Side-chain changes in a minibinder against ribosomal-protein-alanine N-acetyltransferase

The target was ribosomal-protein-alanine N-acetyltransferase from unclassified Hyphomicrobiales.

Target sequence: MRPWRRRAILLRDLRAEDAPALARLHGLAFHRGWGEDEFEQLLAASSSLGEAASFSRGGGLQGFVLSRIAGVEAEILSIVVDPPARRQGVARSLLSRHLDRLRERGVREVFLEVDEGNQPALAFYETFGLKTVGRRRGYYPRSSGGRGGALVLRCDLDG

Starting binder sequence: GIAKLIIRFLNKKTGEYIAFDLDLEVDDEGNVDDDELRDIADFIIKELQKHLSLEDIIDQVRQILRNTSEDSIEGKLMQVVLKELLKEV

Predicted starting complex, target first:
């Protein structure tokens, strides 16, 4: 009856103390999830930019996005949404805000790599203007019967 | 069809955003039903008041309206939000 009826999504900057939660979420989404130490190092870097999403103040993290900025280019290193929180606009809200922040930082081009077999992610990224510009063979382990390749996606942030 | 709309509000005290990711059903002319707009507006107001004062909400809605076409779905929704908020002043 009312498909628009969703939870408000609270968005904030990632903090160093988020590293345990990021590692947990990343591990749920990927066969070789990054550890807490890796997230601590990424979050400490001045070139990093990221946001966390939750459904309530003080509530658990429902998802995050993290990029590395190099000049006018940025690479989205990870976007993860907790499986129970999927299809509630969390990823869309995160990426929408994140691209605005990258633009504010002078980024003109954004890149990311995605498993070529991840059709939901590919469809999602296309709605943001991310388009395939390359392919890397044999990059991902074959854990689900996929081909193990990654697509490189790119979008322009220039107006 | 379906129109997709993302609206964000800033909590100036915390630096956090409150985001609404909405899928709105539109008719063949691109309009959303008036009762649906009011229901969505009531939902937005209720959620925002958990985090923001009435004055802050009104100020941000007015800022959005200044930067949004009045004929857009976002503009129409925010006009309904503002109208409902001003009943409480």
């Amino acid at each position: 009856m009312r498909p628009w009826r969703r939870r408000a999504i609270l968005l904030r900057d990632l903090r160093a103390e988020d590293a345990p939660a990021l590692a947990r979420l990343h591990g749920l989404a990927f066969h070789r999830g990054w550890g807490e130490d890796e997230f601590e190092q990424l979050l400490a870097a001045s070139s990093s930019l990221g946001e966390a999403a939750s459904f309530s103040r003080g509530g658990g993290l429902q998802g995050f996005v993290l990029s590395r900025i190099a000049g006018v280019e940025a690479e989205i290193l990870s976007i993860v949404v907790d499986p129970p929180a999927r299809r509630q606009g969390v990823a869309r809200s995160l990426l929408s805000r994140h691209l605005d922040r990258l633009r504010e930082r002078g980024v003109r081009e954004v890149f990311l790599e995605v498993d070529e077999g991840n059709q939901p992610a590919l469809a999602f990224y296309e709605t943001f203007g991310l388009k395939t510009v390359g392919r890397r063979r044999g990059y991902y382990p074959r854990s689900s019967g996929g081909r193990g390749g990654a697509l490189v996606l790119r979008c322009d942030l220039d107006g | 069809g379906i129109a997709k709309l993302i609206i964000r509000f800033l909590n100036k005290k915390t630096g956090e955003y409150i985001a609404f990711d909405l899928d709105l059903e539109v008719d063949d002319e691109g309009n959303v039903d008036d009762d649906e707009l009011r229901d969505i507006a009531d939902f937005i107001i209720k959620e925002l008041q958990k985090h923001l004062s009435l004055e802050d909400i009104i100020d941000q809605v007015r800022q959005i309206l200044r930067n949004t076409s009045e004929d857009s779905i976002e503009g129409k929704l925010m006009q309904v939000v503002l109208k409902e908020l001003l009943k409480e002043v």

All interfaces here were computer-generated, and every effect on binding was predicted from them rather than measured.

1. Glu16Arg: predicted binding deteriorated sharply versus the reference, which at this point was the starting design. Glu16, on the binder's second strand, had rested against target Arg12 and formed a salt bridge with target Arg57. The mutant could not be placed on the target with any confidence, so there were no new contacts to inspect. The likely trouble was repulsion from putting a positive charge beside those arginines. The change was dropped.

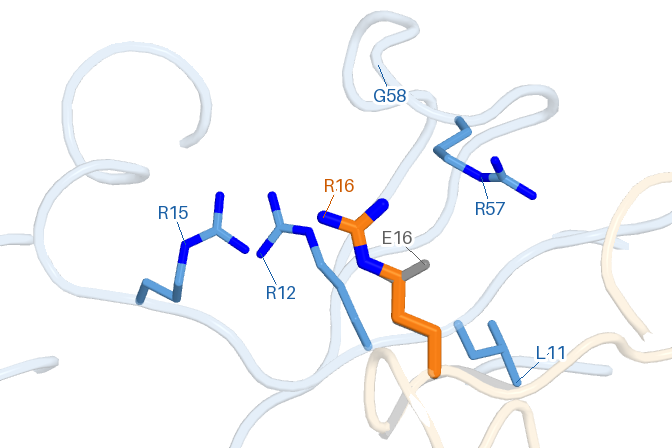
Glu16Arg, with the old side chain in gray, the new one in orange, and target residues including Arg12 and Arg57 in blue. Dashes in these pictures mark polar contacts in a single prediction; the discussion ignores those that don't recur across predictions.

2. Predicted affinity after Asp21Ser stood above that of the reference. Asp21, further along the binder's second strand, had made salt bridges with target Arg6 and Arg92 and touched target Gly89. Serine kept the Gly89 contact and replaced the bridges with hydrogen bonds, the one to Arg6 involving backbone. Binder Lys4 also stopped leaning on target Arg92. A small neutral side chain may have fitted this spot better, since exposed salt bridges often gain little once the cost of shedding water is paid. This mutant became the reference.

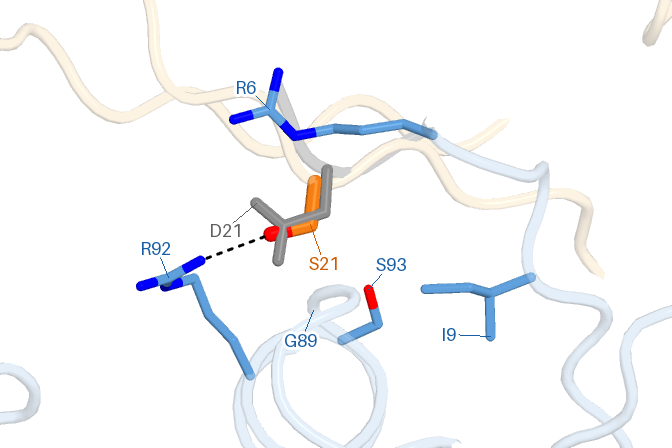
Asp21Ser, shown with target Arg6, Gly89 and Arg92.

3. For Ile40Val, His51Tyr and Ser69Asp together, the prediction was improved binding relative to the reference. On the binder's first helix, position 40 switched its contact from target Trp4 to Arg6, while Tyr51 kept the histidine's contact with target Leu10 and also reached target Arg57. Binder position 69, in a loop, had no lasting contact before or after, and binder Lys4 settled back against target Arg92. A better seating of the helix was a plausible cause, but no change was tested alone, so none could take the credit. All three went into the new reference.

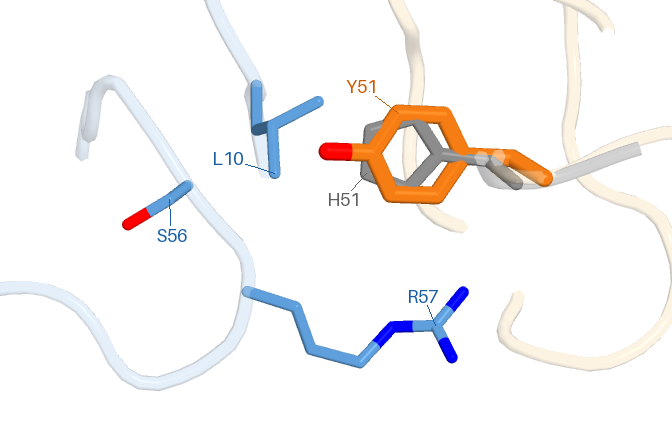
His51Tyr, shown with target Leu10, Ser56 and Arg57.

4. With Ile6Val in place, the binder was predicted to roughly match the reference. Ile6, on the binder's first strand, had lain against target Arg92, and valine touched both Arg92 and target Ser96. Meanwhile, Arg92 lost its hydrogen bond with binder Ser21 and its salt bridge with binder Asp23. Both isoleucine and valine are branched hydrophobic residues that suit strands, which may explain why either served. Ile6 stayed.

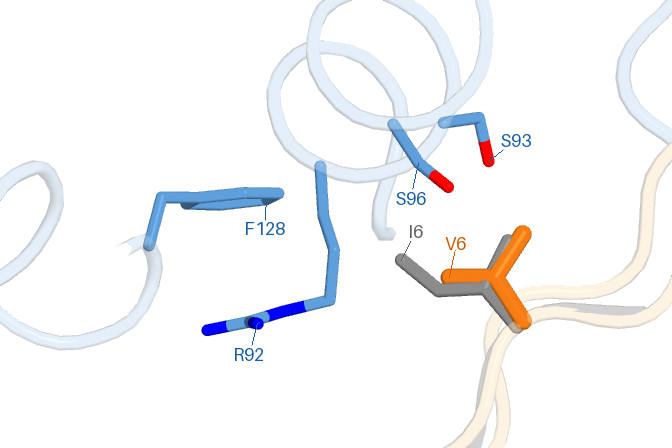
Ile6Val, shown with target Arg92, Ser93 and Ser96.

5. The Leu5Val mutant's modelled binding paralleled that of the reference. Leu5, on the binder's first strand, had only grazed target Arg92, and valine made no persistent contact. The links from binder Ser21 and Asp23 to Arg92 disappeared again without evident cost, suggesting that they contributed little. The reference was kept.

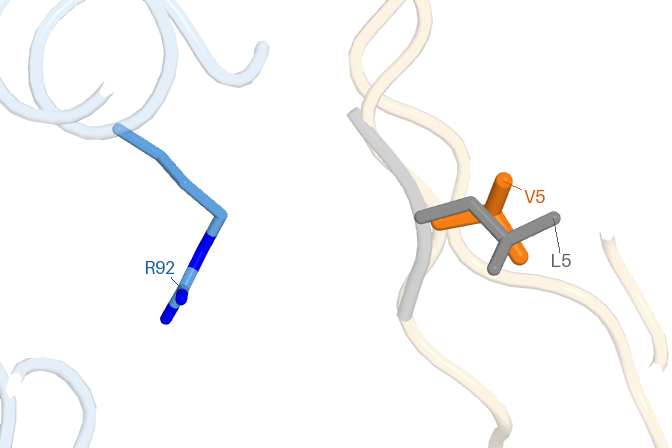
Leu5Val, shown with target Arg92.

6. Arg8Phe: computed binding improved over the reference. Arg8, on the binder's first strand, had made a hydrogen bond to target Ser96 and a salt bridge with target Asp100, but it had also pressed its positive charge close to target Arg97. Phenylalanine gave up those polar bonds and lay against target Leu11, Ser96 and Arg97. Binder Tyr17 gained a hydrogen bond to Arg97, while it and binder Ala19 lost their packing against Leu11. The ring probably helped by removing repulsion while covering the leucine and the nonpolar stem of Arg97. This mutant became the reference.

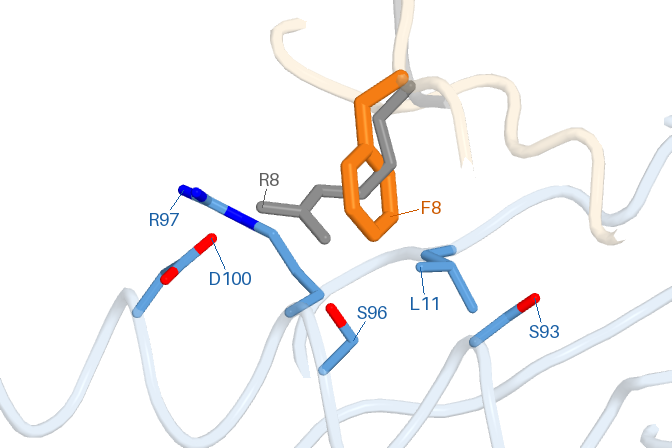
Arg8Phe, shown with target Leu11, Ser96, Arg97 and Asp100.

7. For Tyr17Arg, predicted binding was essentially unchanged relative to the reference. Tyr17, on the binder's second strand, had shared a backbone hydrogen bond with target Leu11, and its side chain had both touched and hydrogen-bonded to target Arg97. Arginine preserved the backbone bond and the packing, but traded the bond to Arg97 for a close approach of like charges. That tolerance suggested that the backbone pairing mattered more here than the side chain. The change was not carried forward.

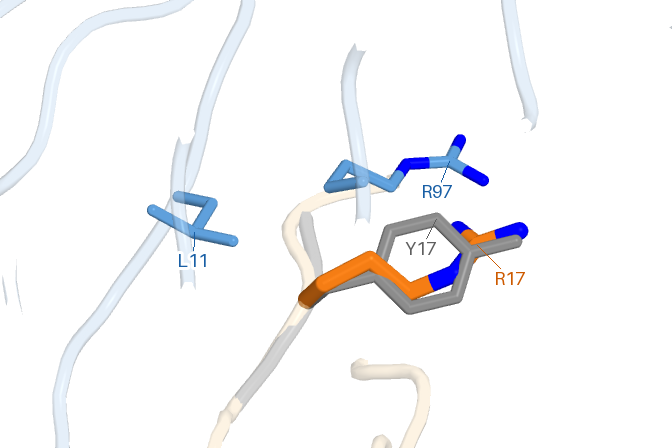
Tyr17Arg, shown with target Leu11 and Arg97.

8. Expected affinity after Asp39Glu stood about level with that of the reference. Asp39, on the binder's first helix, had no stable target contact in the reference, whereas the longer glutamate reached target Arg2 to form a salt bridge. An ion pair so near the end of the target chain may have been too mobile and solvated to add much. Asp39 stayed.

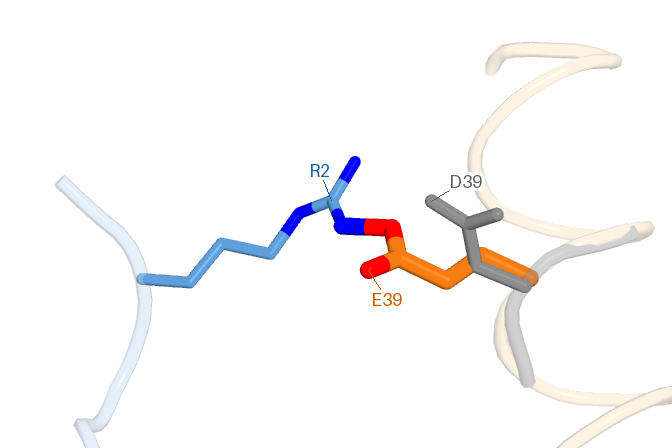
Asp39Glu, shown with target Arg2.

9. With Glu47Met in place, the binder was predicted to underperform the reference. Position 47, on the binder's first helix, touched target Ala8 with either side chain, so the contacts did not explain the loss. One possibility was that the negative charge had been useful near this arginine-rich stretch of the target, even without a direct salt bridge. Glu47 was retained.

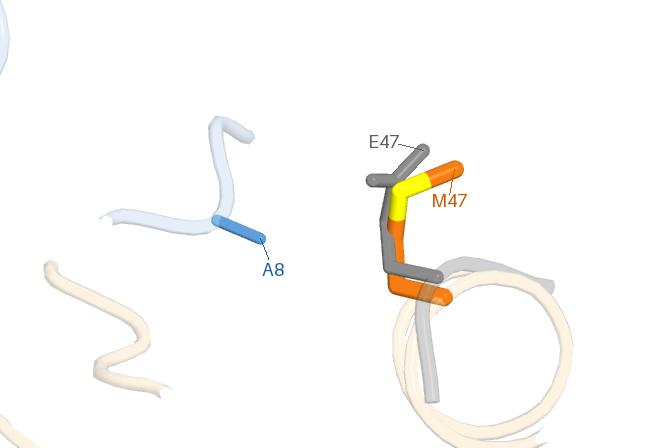
Glu47Met, shown with target Ala8.

10. The mutant combining Glu16Ile, Tyr17Arg and Asp39Glu fell short of the reference in modelled binding. On the binder's second strand, position 16 moved from target Arg12 to Leu10 and Arg57. Binder Arg17 kept the backbone bond to target Leu11, but lost the tyrosine's hydrogen bond to target Arg97 and brought a like charge beside it. On the binder's helix, Glu39 paired with target Arg2 and touched target Trp4. Binder Ser21 and Asp23 gained polar links to target Arg6, and binder Phe43 exchanged target Arg7 for Trp4. Tyr17Arg and Asp39Glu had each been neutral alone, so either Glu16Ile or the combination could have been responsible. None was kept.

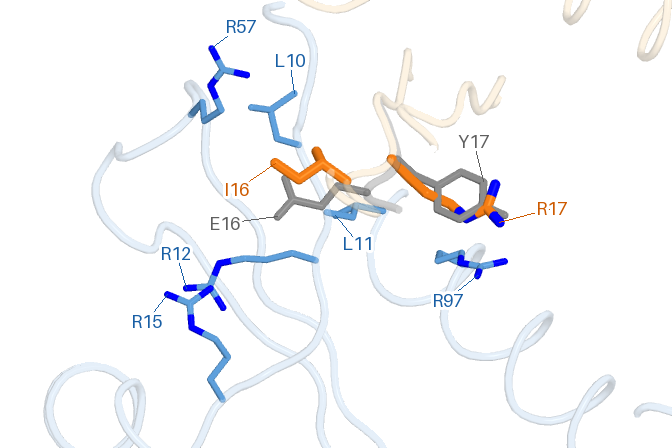
Tyr17Arg and Glu16Ile, shown with target Leu10, Leu11, Arg12, Arg57 and Arg97.

11. Glu36Leu: predicted binding held about steady versus the reference. Glu36, on the binder's first helix, had formed a salt bridge with target Arg6, and leucine lay against target Trp4 instead. Arg6 picked up a hydrogen bond from binder Ser21 and a salt bridge from binder Asp23. Binder Asp39 also met Trp4, while binder Phe43 left target Arg7. The new partners for Arg6 may have made up for the missing glutamate. The reference stayed as it was.

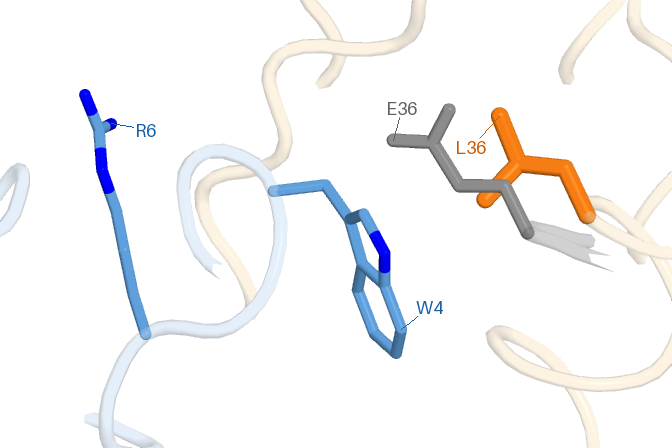
Glu36Leu, shown with target Trp4 and Arg6.

12. Computed affinity after Glu16Ile alone stood roughly level with that of the reference. On the binder's second strand, isoleucine contacted target Leu10 where glutamate had contacted target Arg12. Binder Asp23 gained a salt bridge with target Arg6, binder Asp39 and Phe43 met target Trp4, and Phe43 lost target Arg6 and Arg7. An acid thus seemed dispensable at position 16, consistent with repulsion having harmed the arginine mutant. Each change in mutant 10 had now been tolerated singly, which pointed to their combination as the cause of that loss. Glu16 stayed.

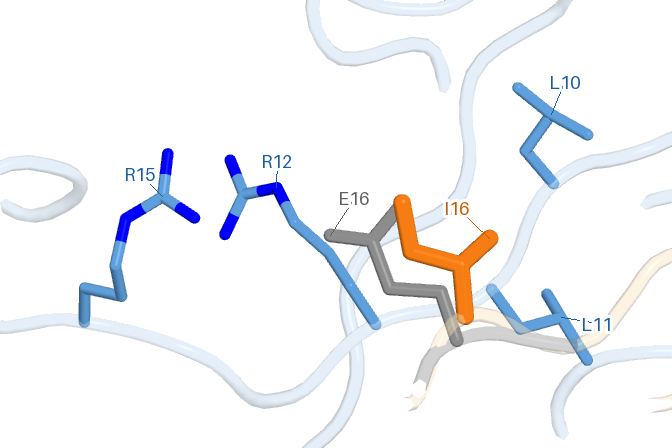
Glu16Ile, shown with target Leu10, Leu11 and Arg12.

13. For Lys4Arg, Glu16Phe and Glu25Met together, the prediction was weakened binding relative to the reference. Lys4, on the binder's first strand, had only brushed target Arg92, and arginine put a positive charge close to it. On the binder's second strand, Phe16 kept the contact with target Arg12 and added target Leu10, while position 25 had no sustained contact in either form. Binder Ile6 gained a contact with target Ser96. Repulsion at Arg92 and the removal of two acids could both have hurt against so basic a surface, but the effects could not be separated. The set was discarded.

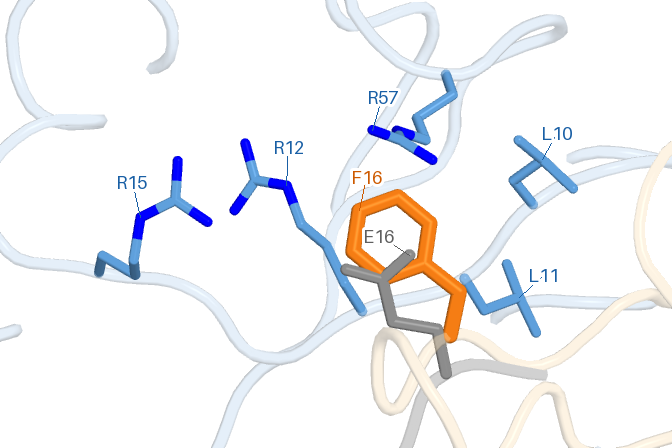
Glu16Phe, shown with target Leu10, Arg12 and Arg57.

14. The Glu25Asp mutant's expected binding paralleled that of the reference. Neither acid at this position on the binder's second strand engaged the target consistently. Shortening the side chain while keeping its charge presumably altered little that the target could sense. Glu25 was kept.

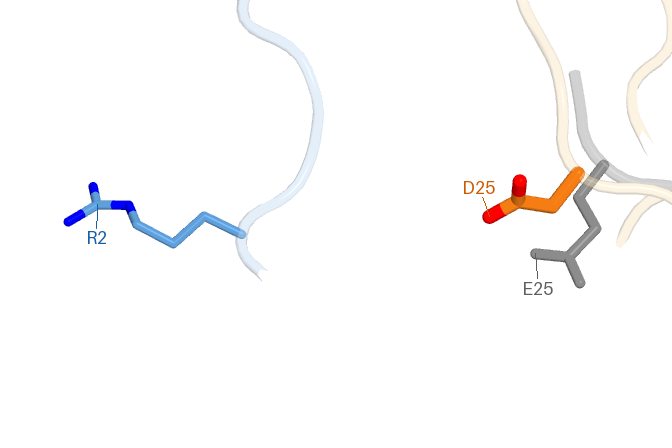
Glu25Asp, shown with target Arg2.

15. Ala19Glu: predicted binding deteriorated severely versus the reference. Ala19, on the binder's second strand, had shared a backbone hydrogen bond with target Ile9, and the mutant gave no reliable bound arrangement. Glutamate probably forced a larger, charged group into a tight, rather nonpolar space and upset the strand pairing, although size and charge were not tested separately. The change was dropped.

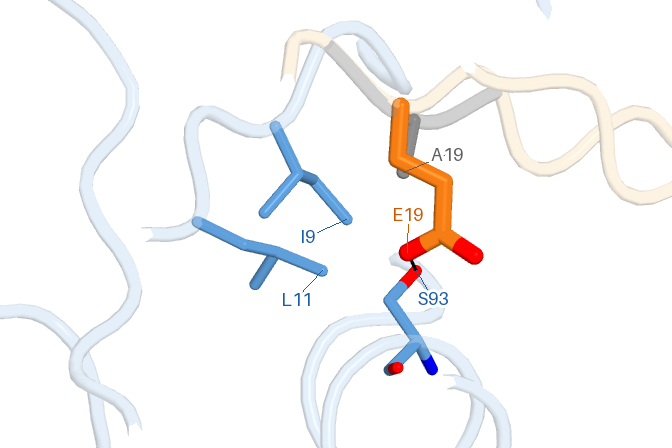
Ala19Glu, shown with target Ile9, Leu11 and Ser93.

The best design overall was mutant 6, which carried Arg8Phe, Asp21Ser, Ile40Val, His51Tyr and Ser69Asp. Its predicted binding was far better than that of the starting design, and its interface was modelled with confidence.

Final binder sequence: GIAKLIIFFLNKKTGEYIAFSLDLEVDDEGNVDDDELRDVADFIIKELQKYLSLEDIIDQVRQILRNTDEDSIEGKLMQVVLKELLKEV

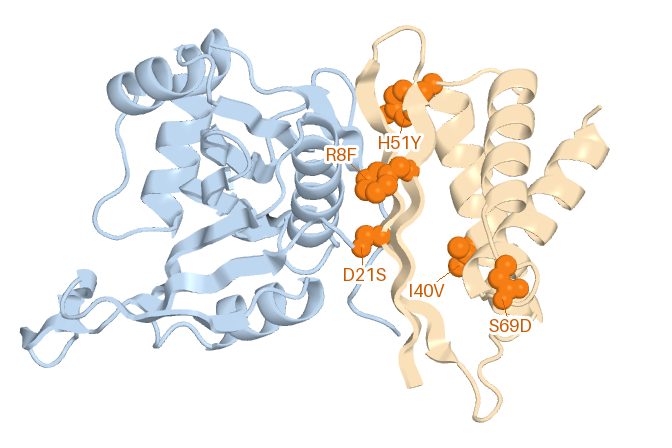
The whole final complex, with the target in pale blue, the binder in pale orange and the side chains that differ from the start as orange spheres.

Taken together, the predictions favored a binder whose second strand paired with the target's strand, through backbone hydrogen bonds from binder positions 17 and 19 to target Leu11 and Ile9. Position 19 appeared to need something small and uncharged, such as alanine, whereas position 17 accepted tyrosine or arginine. Alongside them, the binder's hydrophobic Ile18 and Phe20 covered target Leu10 and Ala8, though neither was varied.

Facing the target's helix, the predictions favored an aromatic ring over arginine at binder position 8, a branched hydrophobic residue at 6, and serine over aspartate at 21. The binder's first helix completed the interface along target Arg6 to Leu10, using Glu36, Val40, Phe43, Glu47 and Tyr51. Glutamate was preferred to methionine at 47, leucine was tolerated at 36, and Val40 and Tyr51 were supported only as part of a group with Asp69.

The changes to avoid, by these predictions, were above all arginine at binder position 16, beside target Arg12 and Arg57, and glutamate at binder position 19. Combinations that made the binder more positive also fared worse against this arginine-rich site. Extra salt bridges alone did not raise predicted affinity, so the favored approach was to preserve the backbone pairing, cover the nonpolar patch around target Leu11, and avoid accumulating positive charge opposite the target's arginines.